Target, a DUF6429 domain-containing protein from Pseudomonadota: MKPGDTAQNRPKQENEGKMALDTDKIDDAALAILSLTLHYGDQIWKGVDWAITDRLHDKSLIENPRCKAKSLTLTPEGIERARAILEREFRMAE

Starting antibody Fv: VH: EVQLVQSGAEVKKPGESLKISCKGSGYSFTSYPIGWVRQMPGKGLEWMGIIAPIISDARYSPSFQGQVTISADKSITTAYLQWSSLKASDTAMYYCARPDSLGSGEVPYWGQGTLVTVSS VL: DIVMTQTPLSSPVTLGQPASISCRSSQSLLKSTGQTFLSWLQQRPGQPPRLLIYKVSNRASGVPDRFSGSGAGTDFTLKISRVEAEDVGVYYCMQKSGDHPTFGGGTKVEIK

This is the structural model for those sequences.
Amino acid sequence: MKPGDTAQNRPKQENEGKMALDTDKIDDAALAILSLTLHYGDQIWKGVDWAITDRLHDKSLIENPRCKAKSLTLTPEGIERARAILEREFRMAE
Amino acid sequence: EVQLVQSGAEVKKPGESLKISCKGSGYSFTSYPIGWVRQMPGKGLEWMGIIAPIISDARYSPSFQGQVTISADKSITTAYLQWSSLKASDTAMYYCARPDSLGSGEVPYWGQGTLVTVSS
Amino acid sequence: DIVMTQTPLSSPVTLGQPASISCRSSQSLLKSTGQTFLSWLQQRPGQPPRLLIYKVSNRASGVPDRFSGSGAGTDFTLKISRVEAEDVGVYYCMQKSGDHPTFGGGTKVEIK
């Protein structure tokens, strides 16, 4: 049985504001910023709202954020995605 | 090229304060944490702690928690290791080290070391 | 703390002969992500440490292929296939899989 009988796409206008925000881009930005704290191989500091880290976990980019450790663990996929975002969006021009 | 340049050797007496420095160059300072390692005379290496300059937050190995302060000044791309009251047992060589970027698990960049001597 | 135990403490070796250094951890270094953050460092006399091997078996840039790393779980080995005079120094294993890094006690490699 497939998980989530409500696996339908969310409406584009999920927020009530004038500008609908792209949560995938928000999560990418959060992942990229947090990865600047990368240490001990795959550890990053916690520092963003649970909604963002829950989505990153649902995307298999981090391990379970709701443990009592002070750091989050990036998965190998999370490391690669963070690197790609930093290269694409945040590298200084030469 | 990435370089970590540490402040010069120190000769101190017990009870004095000290702040030694590690200046990073050749890279974006706020993009990487910096760690500190102690090596007592004739002994091995001990990881002391690490700071993420972008959020100005430091974490310590348990035996160093409360014994030293790790800090950074982003405006001059410099990390610091500081004692409020030195002990003779603080006599050691101190290294700063920067991990590599994203996912390697490497610590490829090391400072040249700062010798701290604490004696009466 | 994860305790890292190195053997031997000292390894006198004839030039051109192999050397083998063992490192054992008090608990597995295999993470749930499938990665193992075990490194080997070389410290030549009077110099800062130098990275040789990361993630068990990957040579760092500029490290000769006579250095190789292997192992899994709690048991790890650094091998030097043909010791040269420049290989004299102390070798440390270092783990980064736990809550904070810890080092082995070191193995001195010297020419006899």

The site centres on the target's Leu38–Asp42 loop, which carries Tyr40. Around it lie helical Leu36, Thr37, Pro76 and Arg83, strand residues Gln43, Trp45 and Ser71, and loop residues Glu63 and Lys70.

Antibody residues are marked heavy or light and numbered sequentially along each chain; unmarked residues belong to the target. Every structure and every effect on binding here is computed by a predictive model, not measured. Each round is compared with the template, the best design so far.

## Round 1

Q: What does light p.Lys31Tyr do in CDR-L1?

A: The variant ranks far worse. Light Lys31 forms a salt bridge with Asp42, which neutral tyrosine cannot replace. The missing charge is a likely cause, although the variant cannot be placed reliably on the target.

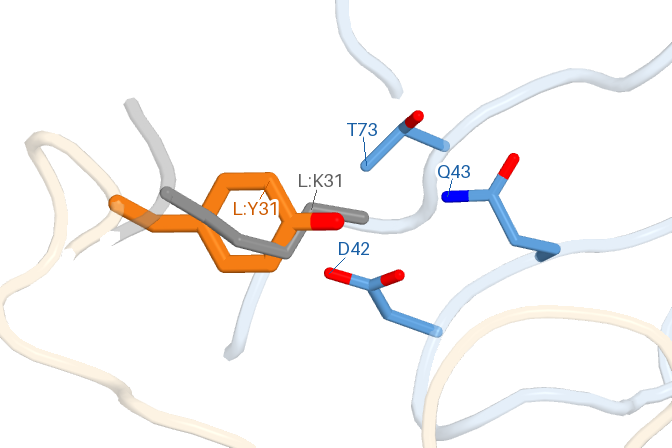
Light p.Lys31Tyr overlaid on the template's pose, with the old side chain gray, the new one orange, and target Asp42, Gln43 and Thr73 blue. Here and below, any dashes link polar atoms that lie close in one sampled model; the discussion ignores those that don't recur across predictions.

## Round 2

Q: How does light p.Phe37Ile, also in CDR-L1, fare?

A: Predicted affinity decreases sharply. Light Phe37 lies against Gly41 and Asp42, where a flat ring may fit better than a shorter, branched side chain. No dependable binding geometry emerges for isoleucine.

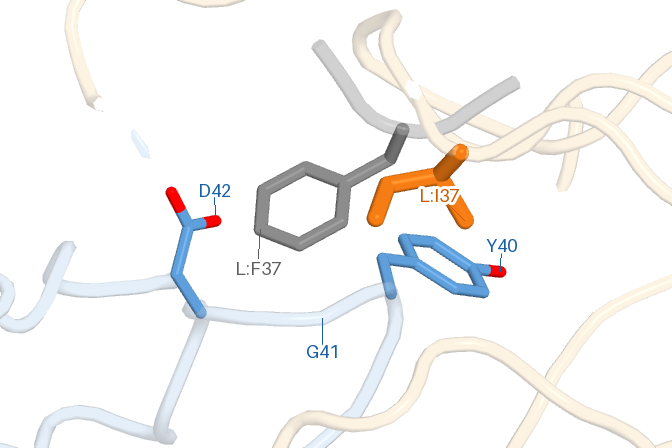
Light p.Phe37Ile beside target Tyr40, Gly41 and Asp42.

## Round 3

Q: What follows from light p.Pro101Ser in CDR-L3?

A: It ranks far lower. Light Pro101 rests against Tyr40, whereas the variant's placement is uncertain. Serine plausibly sacrifices both nonpolar surface and loop rigidity.

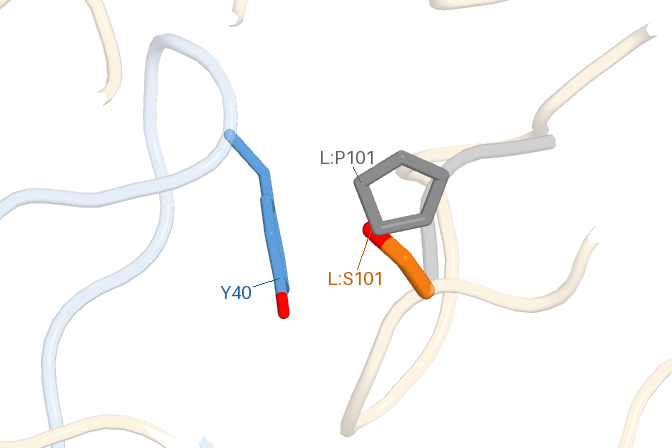
Light p.Pro101Ser with target Tyr40.

## Round 4

Q: What does light p.Lys96Met do in CDR-L3?

A: It ranks better and becomes the template. Both side chains pack against Tyr40. Methionine is similarly long and flexible but uncharged, so it may keep that contact without the cost of partly burying a charge.

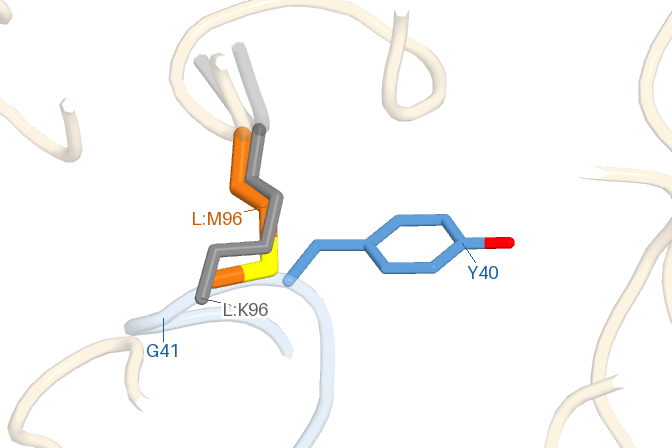
Light p.Lys96Met beside target Tyr40 and Gly41.

## Round 5

Q: How does heavy p.Pro33Val in CDR-H1 compare?

A: Predicted affinity increases, and the mutation is carried forward. Proline touches Thr37 in the template; valine also reaches His39. Elsewhere, heavy Ile50 gains contact with Trp45, while the backbone of heavy Leu102 loses its hydrogen bond to Arg83. The broader packing appears to outweigh that loss.

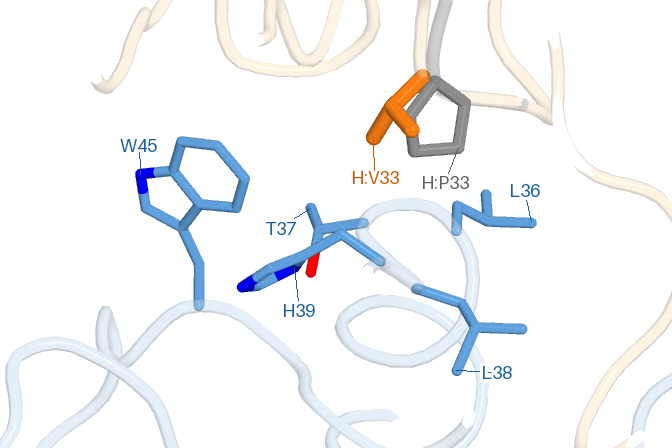
Heavy p.Pro33Val among target Thr37, Leu38, His39 and Trp45.

## Round 6

Q: What comes of heavy p.Pro99Trp + p.Val107Arg + p.Pro108Leu in CDR-H3?

A: The ranking hardly moves, and the template stays. None of these positions touches the target consistently before or after, which may explain why such large chemical changes are tolerated together.

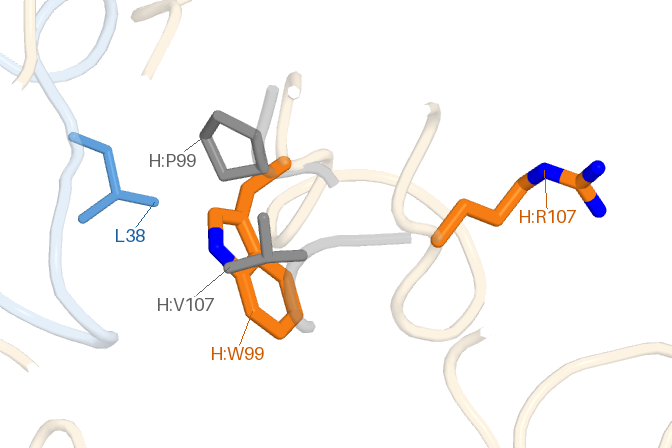
Heavy p.Pro99Trp + p.Val107Arg with target Leu38.

## Round 7

Q: How does heavy p.Ser31Trp + heavy p.Ala52Ser + light p.Met96Phe fare, across CDR-H1, CDR-H2 and CDR-L3?

A: The combination ranks far worse. Heavy Trp31 presses on Leu36, which serine only grazes, and light Phe96 still meets Tyr40. However, heavy Ser52 keeps only Trp45, dropping alanine's contact with Thr37. Heavy Ile55 also loses Trp45, and heavy Leu102 loses Leu38. Looser packing around Thr37 and Trp45 may contribute, but no single mutation can be blamed.

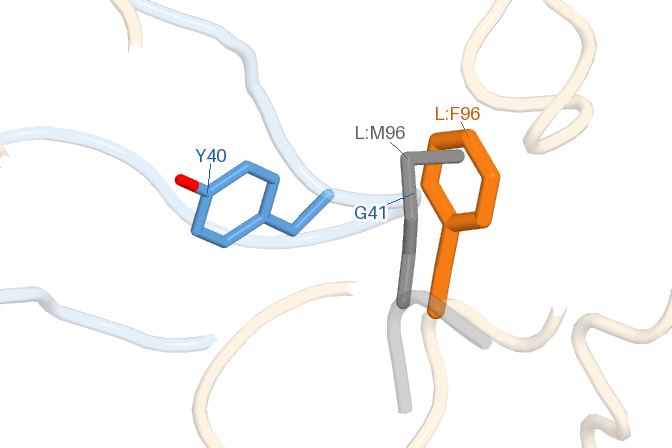
Light p.Met96Phe beside target Tyr40 and Gly41.

## Round 8

Q: What does heavy p.Tyr32Phe do in CDR-H1?

A: Predicted affinity is about the same, so tyrosine stays. Either ring only brushes Leu36, suggesting that the hydroxyl adds little. Heavy Leu102 loses contact with Leu38 at no evident cost.

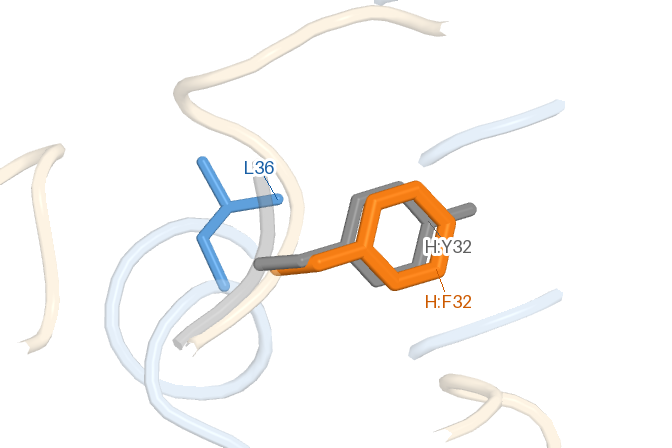
Heavy p.Tyr32Phe near target Leu36.

## Round 9

Q: What happens with light p.Asp99Ser in CDR-L3?

A: It ranks about level and is not kept. Both residues merely skim Tyr40, so the negative charge seems dispensable. Heavy Leu102 again parts from Leu38.

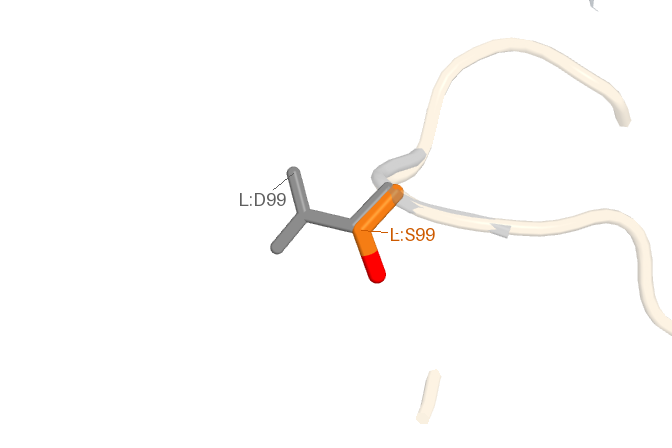
Light p.Asp99Ser, with no target residue close enough to draw.

## Round 10

Q: How does heavy p.Ile54Leu in CDR-H2 compare?

A: The rank is essentially unchanged, and the template stands. Both isomers pack against Leu36, which apparently accepts either branching pattern. The backbone hydrogen bond from heavy Leu102 to Arg83 returns without a clear benefit.

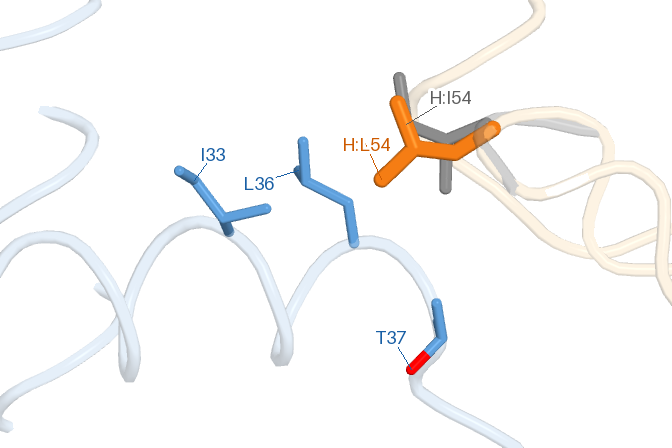
Heavy p.Ile54Leu with target Ile33, Leu36 and Thr37.

## Round 11

Q: What follows from heavy p.Tyr32Ile in CDR-H1?

A: This variant ranks lower. The glancing contact with Leu36 disappears, and other positions suffer too: heavy Val33 loses His39, heavy Ile55 loses Trp45, and heavy Arg59 loses its hydrogen bond to the Lys70 backbone. Since phenylalanine is tolerated, a ring here may help position the binding loops.

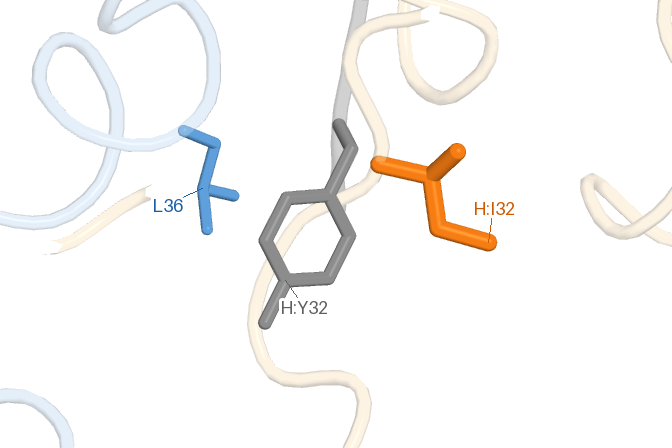
Heavy p.Tyr32Ile near target Leu36.

## Round 12

Q: What does light p.Lys31Tyr do on the current template?

A: Predicted affinity again decreases steeply. The salt bridge to Asp42 is gone, and tyrosine finds no lasting contact of its own. Light His100 now touches Tyr40 but does not compensate. The repeated loss supports a role for the charge pair.

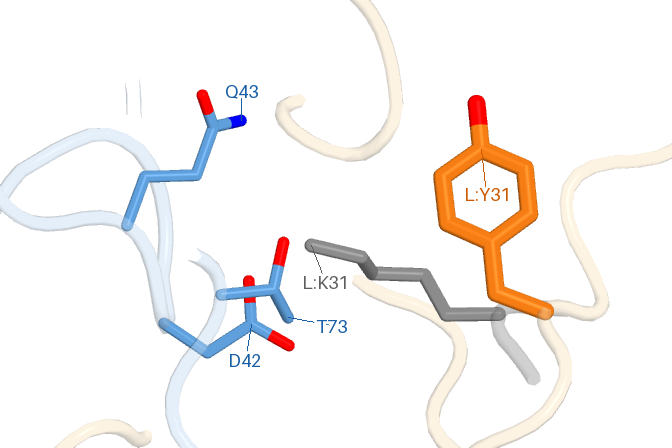
Light p.Lys31Tyr with target Asp42, Gln43 and Thr73.

## Round 13

Q: How does heavy p.Tyr32His in CDR-H1 fare?

A: It roughly ties with the template, which is retained. Histidine grazes Leu36 as tyrosine does. Alongside the phenylalanine and isoleucine results, this suggests that a flat ring matters more here than hydrophobicity.

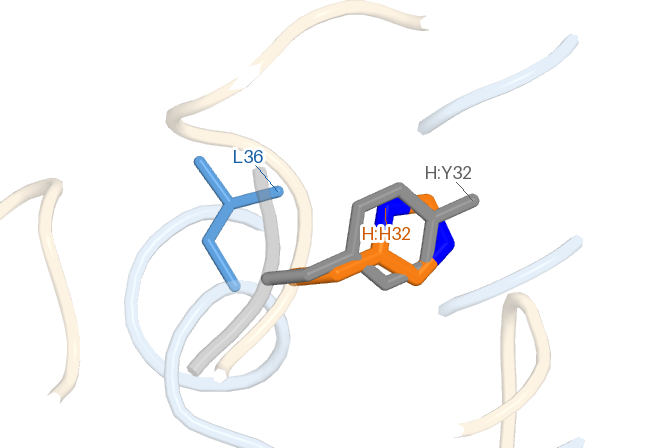
Heavy p.Tyr32His near target Leu36.

## Round 14

Q: What comes of heavy p.Ile55Pro in CDR-H2?

A: It ranks worse. Isoleucine covers Thr37 and Trp45, whereas proline scarcely reaches Thr37; heavy Leu102 also loses Leu38. Proline's compact ring probably leaves this patch underfilled, and it may constrain the loop.

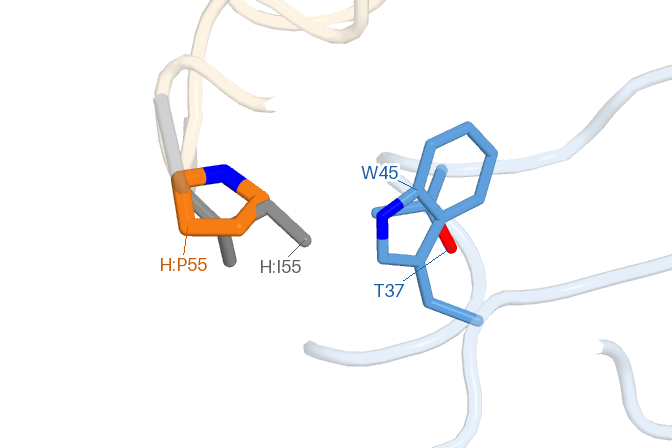
Heavy p.Ile55Pro beside target Thr37 and Trp45.

## Round 15

Q: What does heavy p.Val33Gln do in CDR-H1?

A: The design ranks much lower. Glutamine keeps the His39 contact and exchanges valine's packing against Thr37 for hydrogen bonds to the backbone of Thr37 and Leu38. Meanwhile, heavy Ile50 loses His39 and Trp45, and heavy Ala52 loses Thr37. The longer polar side chain seems to disrupt more packing than its new bonds repay.

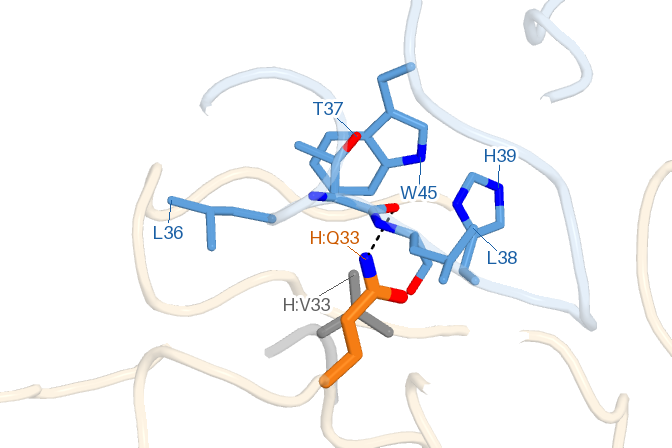
Heavy p.Val33Gln among target Thr37, Leu38, His39 and Trp45.

## Round 16

Q: How does heavy p.Leu102Phe in CDR-H3 compare?

A: Predicted affinity holds about steady, and leucine stays. Leucine touches Leu38, Ala82 and Arg83, while phenylalanine meets only Arg83. The exact fit here appears to matter little.

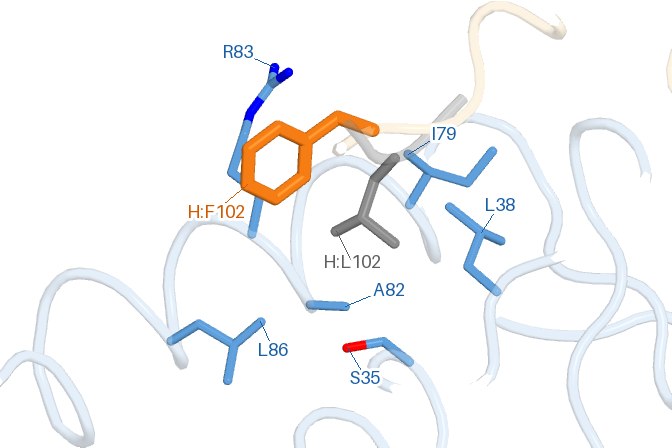
Heavy p.Leu102Phe with target Leu38, Ile79, Ala82 and Arg83.

## Round 17

Q: What follows from heavy p.Ile50Val + heavy p.Val107Leu + light p.Gln35Ser, across CDR-H2, CDR-H3 and CDR-L1?

A: The combination ranks higher and becomes the template. The smaller heavy Val50 keeps His39 and Tyr40 but gives up Trp45. Heavy position 107 still makes no consistent contact, and light Ser35 lacks glutamine's faint contacts with Asp42 and Ile79. These contacts do not explain the gain, and no mutation can be credited alone.

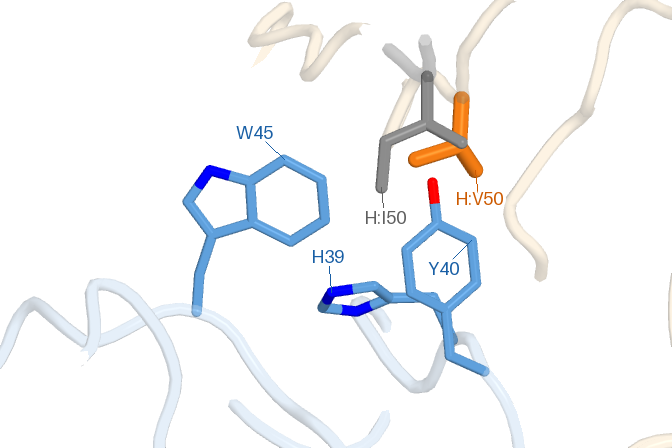
Heavy p.Ile50Val beside target His39, Tyr40 and Trp45.

## The resulting design

The best design overall: VH: EVQLVQSGAEVKKPGESLKISCKGSGYSFTSYVIGWVRQMPGKGLEWMGVIAPIISDARYSPSFQGQVTISADKSITTAYLQWSSLKASDTAMYYCARPDSLGSGELPYWGQGTLVTVSS VL: DIVMTQTPLSSPVTLGQPASISCRSSQSLLKSTGSTFLSWLQQRPGQPPRLLIYKVSNRASGVPDRFSGSGAGTDFTLKISRVEAEDVGVYYCMQMSGDHPTFGGGTKVEIK

It ranks far better than the start and has a confidently predicted interface. It carries heavy p.Pro33Val + p.Ile50Val + p.Val107Leu and light p.Gln35Ser + p.Lys96Met.

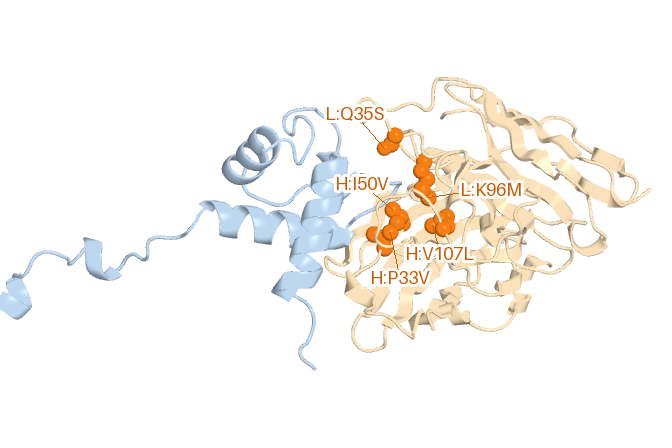
The final complex, with the target pale blue, the antibody pale orange, and side chains that differ from the start as orange spheres.

## What the target wants

The predictions favor a largely nonpolar enclosure for Tyr40, built from light Met96, light Pro101, heavy Val50 and framework heavy Trp47, which also hydrogen-bonds to it. Next to this, they favor a positive charge at light 31 for Asp42 and an aromatic ring at light 37 against Gly41 and Asp42.

Around Thr37, His39 and Trp45, the preferred side chains are compact, nonpolar valine at heavy 33 and an aliphatic residue with isoleucine's reach at heavy 55. A ring at heavy 32 seems to support them. Hydrogen bonds from heavy Asp57 to Trp45, heavy Arg59 to Lys70 and Ser71, light Ser32 to Glu63, and the light Gly98 backbone to Gln43 also feature in the modelled interface, though none is tested directly.

Heavy 54, heavy 102 and light 99 tolerate the replacements tried. The predictions argue against removing the Asp42 salt bridge, losing the ring at light 37, light 101 or heavy 32, putting proline at heavy 55, or trading snug packing at heavy 33 for extra hydrogen bonds.